Biochemist: The site on this BrnT family toxin mixes an exposed strand edge, a few hydrophobic side chains and many charges, mostly acidic. How can a small protein displace water there and still satisfy the polar groups?

The target sequence: MEFEWDENKRLKTLRERKIDFVDMIDLWDDPRRQEVRDLRNNYGEPRFQTIGQSKFNIYFVVYTERVYEDGAEVIRIISARRANKKEREMYENRTFSARIVS

The starting minibinder, 91 residues long: MAEAESPADFHRAVVDFFNRLRELRRAAGGRLSDEQFQRVLNAAKEIAKKAGVRVRIVYDDDTVRISSSPSSENREEHLEALRRIYEEAAQ

Predicted structure:
């Protein structure tokens, strides 16, 4: 599995939020990670919201999936932030995936 | 703690290295030709690729792509090789 992002967006997020996209890869190793498909603004590729753990914190990450002509399947990270209290509760209660984003 | 040996720490080191190359190009003020820089960049990309990290940071493309499972072997050797590339380019 491969990950990608816009580096300018990574540096901005790191500067402004102290969150590094590189660390968000950890979420995909969290067995309790939850996701929901974002049905808004479908620009020809699906977007997903995911919540999961990296080190000691719970993060909310927006990503899309891409399949390139060489067959590479890639997770493209679009944005990342700390989960708020309601989202952390959904993570703990395993209700994040029941949300409808449209 | 083996933070330098974690997948995330290694990925960060490689990505940050390529950002330093971009800054070096800017600081050279044109004394480093596009062709010379591209050769340096390609050499660094080959080392990163051997370590399981694909990098697409080129002059007009800011997309970074990395493997989720970089090789755990020879990480220090690969980082040292990257350091040597930077040092040679920086004089």
């Amino acid at each position: 599995m491969e990950f990608e992002w816009d580096e300018n967006k990574r540096l901005k997020t790191l500067r402004e939020r102290k969150i590094d996209f590189v660390d968000m890869i950890d979420l995909w190793d969290d067995p309790r990670r939850q996701e929901v498909r974002d049905l808004r603004n479908n620009y020809g590729e699906p977007r997903f919201q995911t919540i999961g753990q990296s080190k000691f914190n719970i993060y909310f990450v927006v990503y899309t999936e891409r399949v390139y002509e060489d067959g590479a399947e890639v997770i493209r990270i679009i944005s990342a932030r700390r989960a708020n209290k309601k989202e952390r509760e959904m993570y703990e209660n395993r209700t994040f995936s029941a949300r409808i984003v449209s | 703690m083996a933070e330098a040996e974690s997948p995330a720490d290694f990925h960060r080191a490689v990505v940050d290295f390529f950002n330093r190359l971009r800054e070096l190009r800017r600081a050279a003020g044109g004394r480093l030709s596009d062709e010379q820089f591209q050769r340096v960049l390609n050499a660094a990309k080959e080392i990163a690729k051997k370590a399981g990290v694909r990098v697409r940071i080129v002059y007009d493309d800011d997309t970074v792509r990395i493997s989720s499972s970089p090789s755990s072997e020879n990480r220090e050797e690969h980082l040292e090789a990257l350091r040597r590339i930077y040092e040679e380019a920086a004089q």

Structural biologist: Every structure and binding outcome here is computed, not measured. In the starting model, the binder's second strand pairs with the target's strand through backbone hydrogen bonds to F3, W5 and E7. The binder's first helix lies against target E7, R10, D20, V22 and D23.

Biochemist: Is N19S/V40I/V64I/I66V a predicted upgrade?

Structural biologist: Yes, and it becomes the parent. Binder I64 and V66 preserve the strand pairing, though I64 loses side-chain contact with target W5, and V66 with target I25. On the first helix, S19 retains the hydrogen bond to target E7, while V15 now meets target W5 and V22, and R22 meets E7. Binder I40 lies outside the interface. The helix may sit better, but no single substitution can take credit.

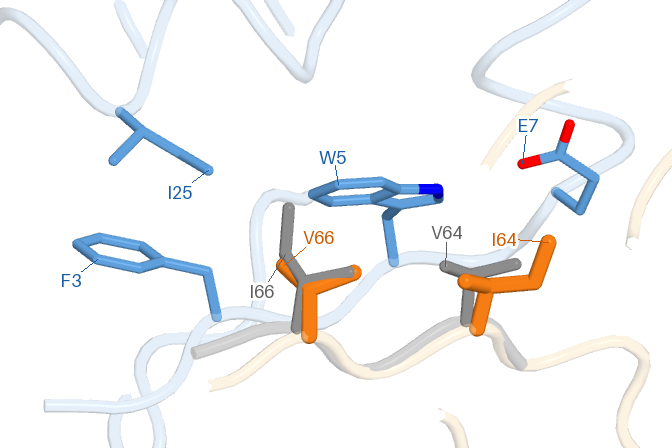
V64I and I66V near target F3, W5, E7 and I25, with old side chains gray, new ones orange and target residues blue. Throughout, dashed lines are the polar contacts of just the one model drawn; some don't hold up in repeat predictions, and the text doesn't count them.

Biochemist: Does E23W/R26T/D62N/T63Y favour or disfavour binding?

Structural biologist: It is predicted to disfavour it. On the second strand, Y63 trades packing against target E4 for W5 and R76. Binder N62 removes a like-charge pairing with target D6 but loses the hydrogen bond to N8, which may matter more. Neither helix substitution makes a lasting contact.

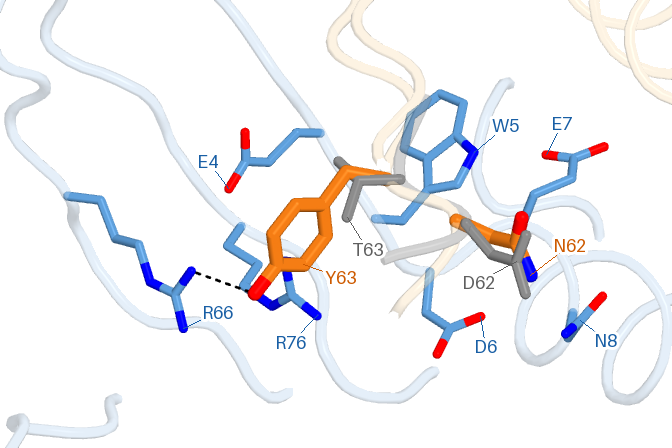
D62N and T63Y with target E4, W5, D6, E7, N8 and R76.

Biochemist: What is the binding consequence of R12Y/S67L?

Structural biologist: Greatly reduced binding is predicted, with no reliable docking. The parent's R12 forms salt bridges with target D20 and D23, which neutral tyrosine cannot replace. Binder S67 only grazes target M1 and E2, but leucine's bulk could also contribute.

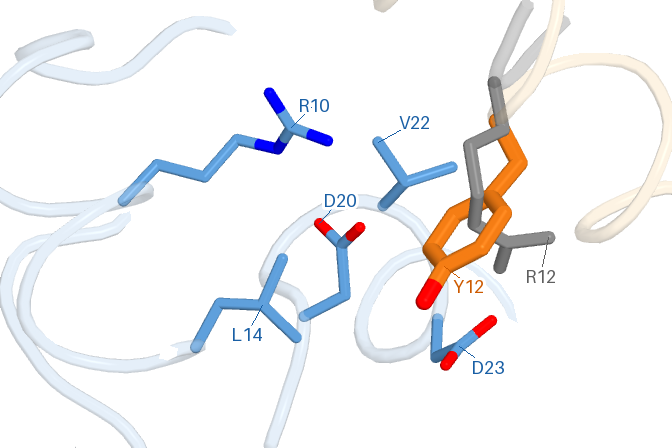
R12Y with target R10, D20, V22 and D23.

Biochemist: Is binding diminished in H11R/A28K/S67G/R75W?

Structural biologist: No, the model has it enhanced, and this is the new parent. Binder H11 hardly reaches target I25, whereas the longer arginine rests against it, a plausible source of the gain. Binder G67 still only brushes the target, and K28 and W75 stay clear.

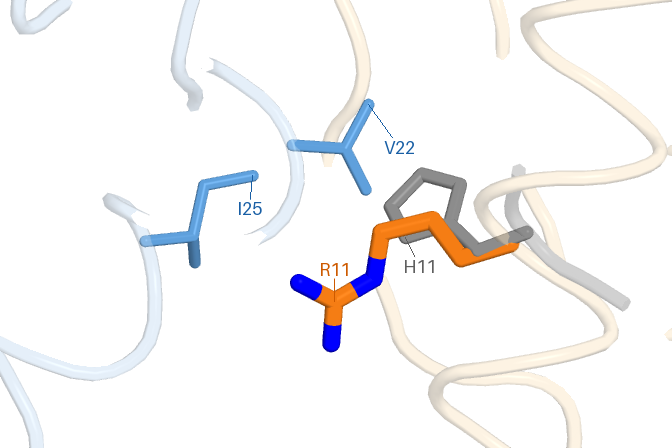
H11R with target V22 and I25.

Biochemist: Is V15N/R22I/I64L/V66I an upgrade?

Structural biologist: No, a predicted downgrade. Binder N15 gains a hydrogen bond to target E7 but gives up valine's packing against W5 and R10. Binder I22 loses arginine's contacts with target E7 and N8. The strand substitutions keep their contacts, so the helix looks the likelier cause.

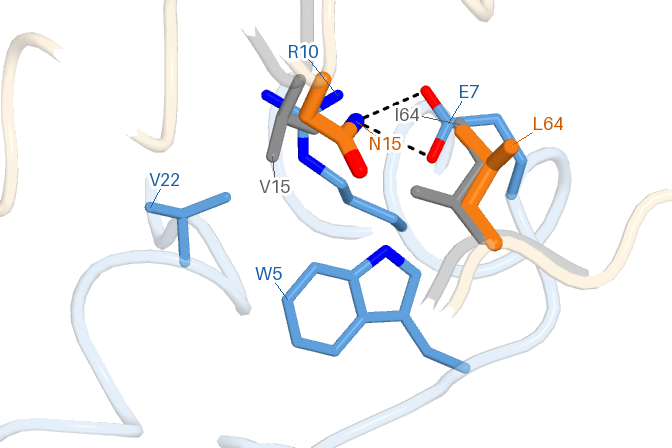
V15N and I64L with target W5, E7, R10 and V22.

Biochemist: Which way does R56K/I64K push binding?

Structural biologist: Strongly against it, as the prediction finds no convincing complex. In the parent, R56 on the first strand pairs with target D70, and I64 bonds to the backbone of target W5. Lysine at 64 replaces a branched, strand-favouring residue with a flexible charged one, which may unsettle that pairing.

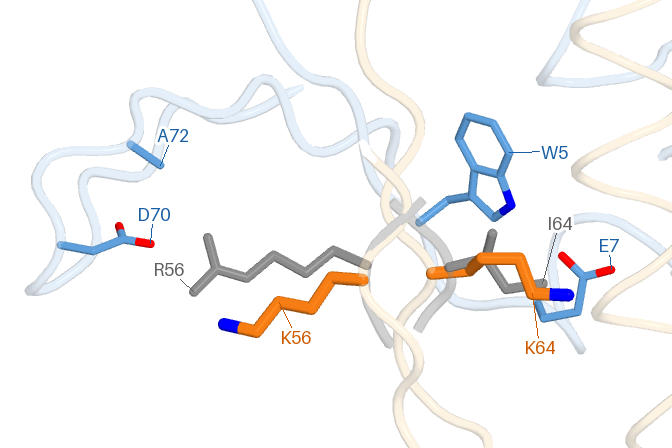
I64K and R56K with target W5, E7, D70 and A72.

Biochemist: How would you summarise F17Y/K50R/A51G?

Structural biologist: Enhanced binding is expected, so it becomes the parent. None of these helical positions holds a contact with the target, before or after. Binder R65 gains a hydrogen bond to target Y68, but the contacts do not reveal why.

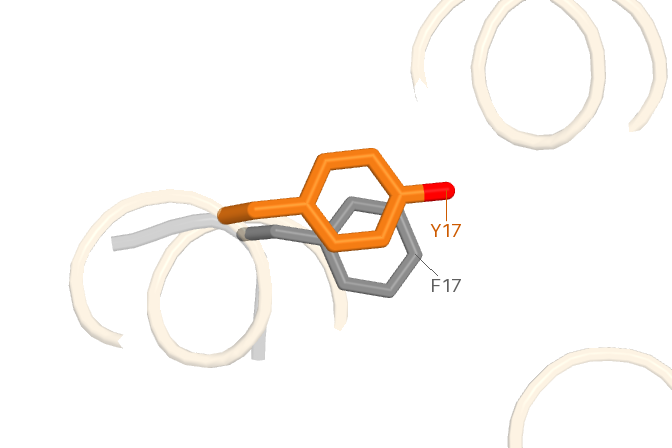
F17Y, with no target residue near enough to draw.

Biochemist: Does R11K/V15A/V66I diminish binding?

Structural biologist: Yes, sharply, in the prediction. The parent's R11 now lies across target V22 and I25 and forms a salt bridge with D26. Lysine keeps the charge but loses the bridge and most of the packing. Binder A15 likewise withdraws from target W5, R10 and V22, while I66 keeps valine's contacts. Both smaller helix residues probably leave the hydrophobic patch poorly covered.

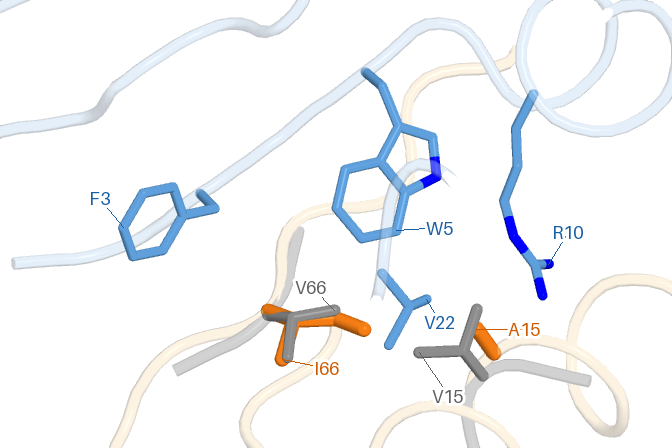
V66I and V15A with target F3, W5, R10 and V22.

Biochemist: Would V15Q/R26Q/D62Y/V66H be an upgrade?

Structural biologist: No, it is modelled as a large downgrade. Binder Q15 adds hydrogen bonds to target W5 and E7, and H66 reaches target I25. However, Y62 loses the backbone bond to target E7 and the bond to N8, and Q26 loses a faint N8 contact. Binder R11 also releases target D26. Fraying the strand pairing and burying polar groups may outweigh the new contacts, including salt bridges from binder R65.

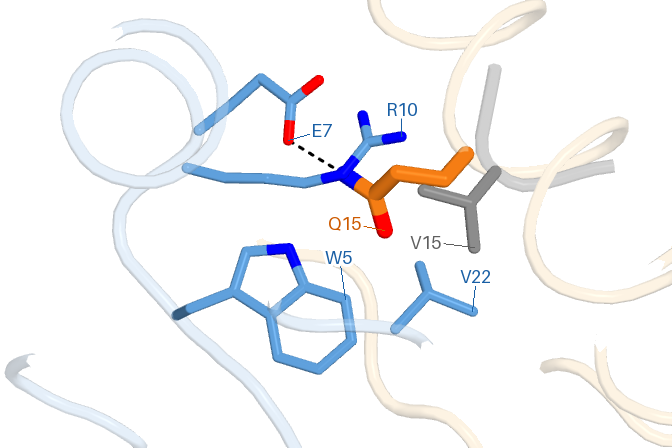
V15Q with target W5, E7, R10 and V22.

Biochemist: Does R11H/D16E/R22M/R65Y favour binding?

Structural biologist: It is predicted to disfavour it heavily, leaving no dependable arrangement. The parent's R11, R22 and R65 engage target D26, E7 and E4 respectively, so removing their charges probably suits this acidic surface poorly. Binder D16, the partner of target R10, keeps its charge as glutamate.

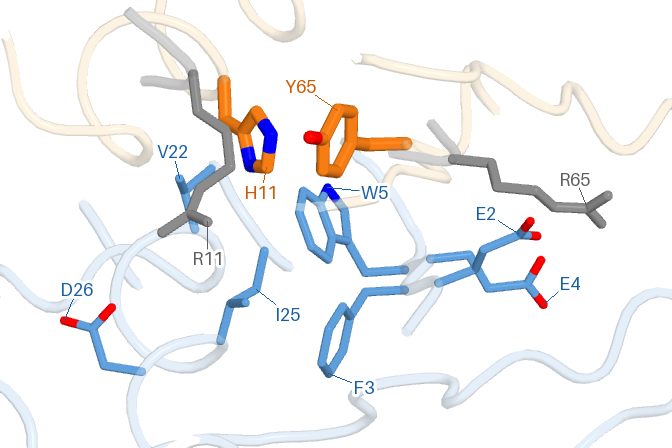
R65Y and R11H with target E2, E4, V22, I25 and D26.

Biochemist: What follows for binding from D16E/R22A/R26H/R65N?

Structural biologist: A large predicted reduction. Binder E16 preserves the salt bridge to target R10, but A22 and H26 lose touch with the target. Binder R65 spans target E2, E4, Y68 and V74, whereas short, neutral asparagine reaches only E4 and forms no salt bridge. The missing arginines are the likely cost.

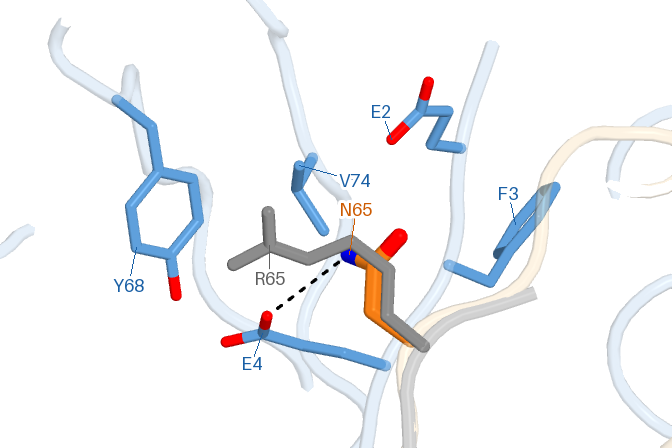
R65N with target E2, E4, Y68 and V74.

Biochemist: Is binding diminished with V15I/D62I/I64K?

Structural biologist: Yes, severely, with no credible complex predicted. Binder I15 adds bulk where valine fits against target W5, and I62 cannot offer aspartate's hydrogen bond to target N8. Lysine at 64 again accompanies an uncertain docking, which makes it a suspect, though it never appears alone.

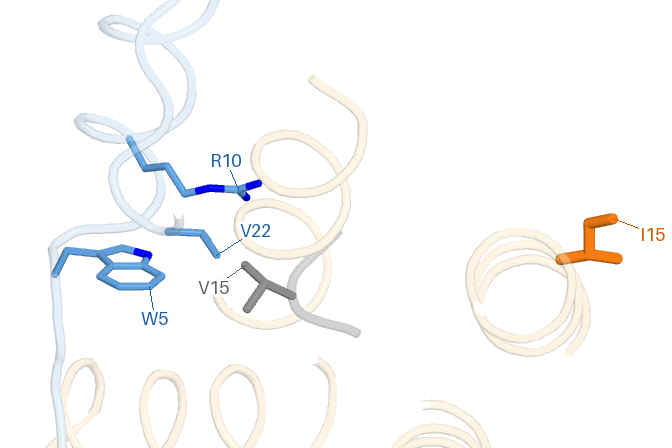
V15I with target W5, R10 and V22, the variant overlaid on the earlier design's pose.

Biochemist: Does E3R/S69A count as an upgrade?

Structural biologist: Yes, a predicted upgrade, and it takes over as parent. Both positions lie in binder loops and make no persistent target contact, so contacts do not explain it. Extra positive charge might suit an acidic partner, but that is conjecture.

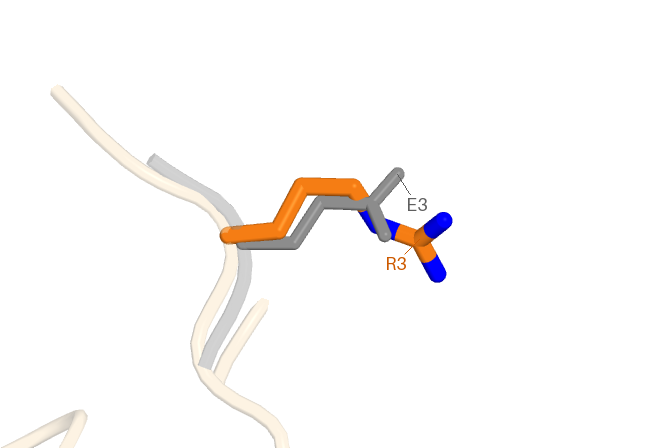
E3R, with no target residue close enough to show.

Biochemist: Does V15D/R65F help or hinder binding?

Structural biologist: It hinders it greatly in the model, which settles on no trustworthy complex. Aspartate at binder position 15 would put a charge against target W5 and V22. Phenylalanine at 65 might pack against target Y68 but cannot form the salt bridge to E4. Either could be costly.

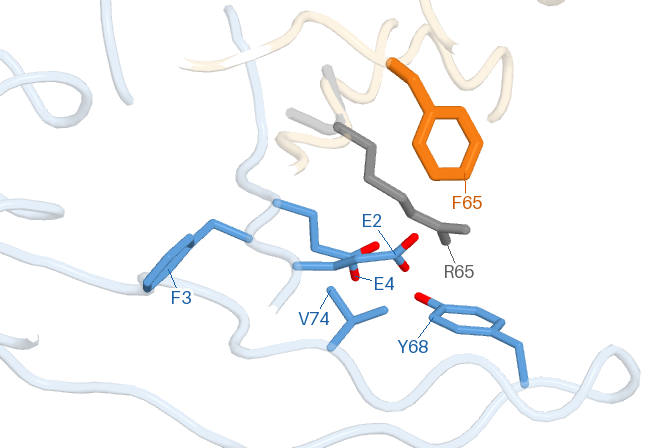
R65F with target E2, E4, Y68 and V74.

Biochemist: Can you sum up V15I/R22H/E23I/R65K?

Structural biologist: Reduced binding is predicted. Binder K65 keeps the salt bridge to target E4 and hydrogen-bonds to Y68, but lacks arginine's broad packing. Binder I15 loses target W5, H22 loses E7 and N8, and I23 merely skims target L11. Conserving charge or hydrophobicity seems insufficient without the matching shape.

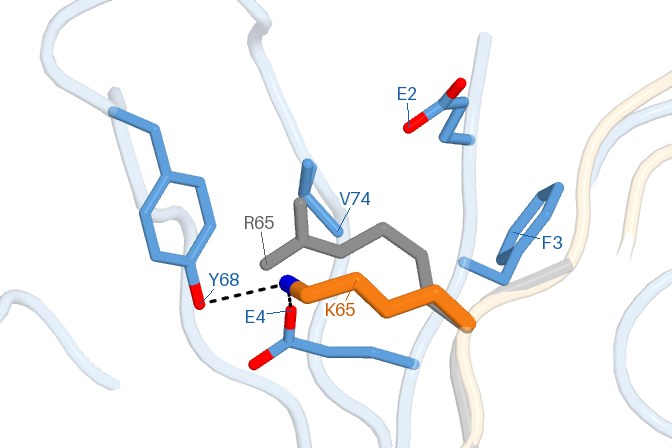
R65K with target E2, E4, Y68 and V74.

Biochemist: Does binding fall with R11F/R12L/S19L/R65M?

Structural biologist: Yes, the predicted fall is steep, and the docking is unresolved. These hydrophobic replacements cannot make the parent's salt bridges to target D26, D23 and E4, or serine's hydrogen bond to target E7. Those carboxylates would presumably shed water without gaining partners.

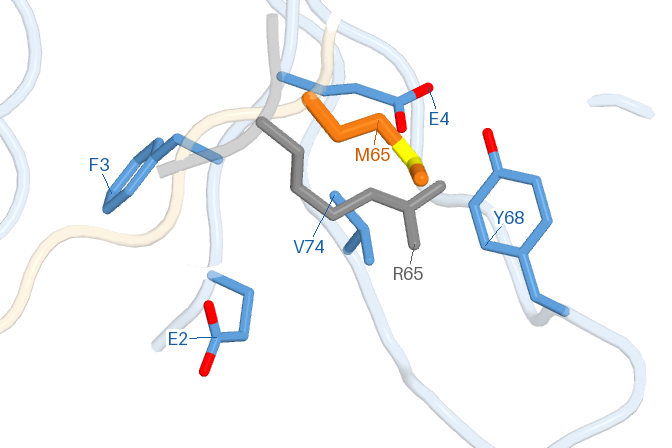
R65M with target E2, E4, Y68 and V74.

Biochemist: Is R12E/A27P/D62A/V66I an upgrade?

Structural biologist: No, it is computed to be a downgrade. Binder E12 packs against target V22 but replaces the D23 salt bridge with likely repulsion from D20 and D23. Binder A62 and I66 keep their backbone bonds, and I66 adds packing against target F3. Binder P27 is off the interface, though proline could disturb its helix.

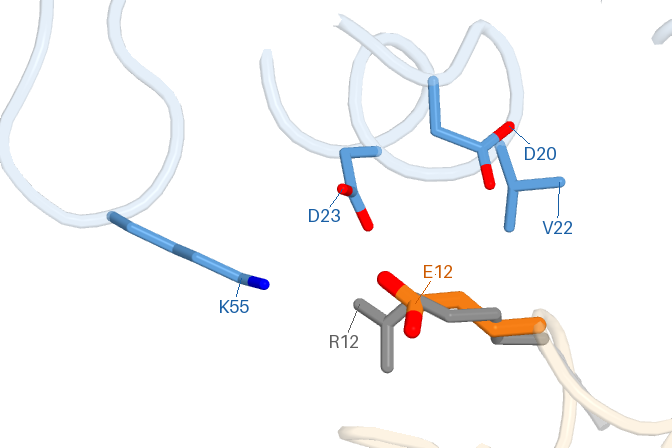
R12E with target D20, V22, D23 and K55.

Biochemist: Which design comes out best overall?

Structural biologist: The parent that combines N19S/V40I/V64I/I66V, H11R/A28K/S67G/R75W, F17Y/K50R/A51G and E3R/S69A. Its interface is confidently modelled, and its predicted binding is far better than the starting design's.

Its sequence: MARAESPADFRRAVVDYFSRLRELRRAKGGRLSDEQFQRILNAAKEIAKRGGVRVRIVYDDDTIRVGSAPSSENWEEHLEALRRIYEEAAQ

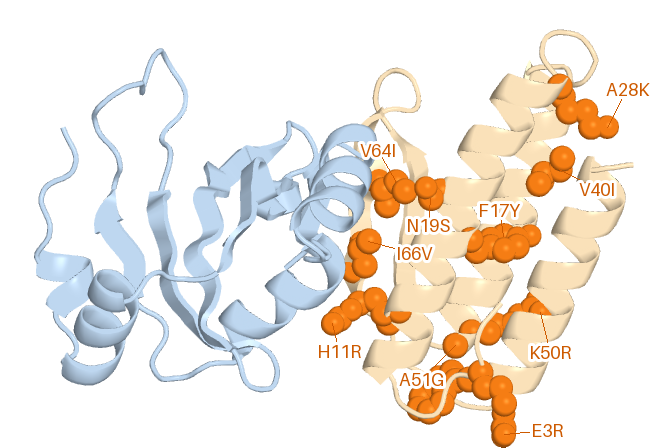
The whole final complex, with the target pale blue, the binder pale orange and side chains that differ from the start as orange spheres.

Biochemist: So what does this target want from a binder?

Structural biologist: The predictions favour a strand whose positions 62, 64 and 66 pair with the backbone of target E7, W5 and F3. Branched hydrophobic residues suit this register, with binder I64 and V66 against target W5. On the helix, compact V15 fits target W5, R10 and V22.

Around that core they favour arginines, which offer both charge and packing surface: binder R11 for target V22, I25 and D26, R12 for D23, R22 for E7 and N8, and R65 for E4, Y68 and V74. Binder R56 pairs with target E2, D16 with R10, and the hydroxyl-bearing S19 and T63 with E7 and R76.

They disfavour replacing the arginines at 11, 12, 22 and 65, changing the size or polarity of V15, and putting lysine at 64. Because the substitutions come in groups, each preference remains an inference.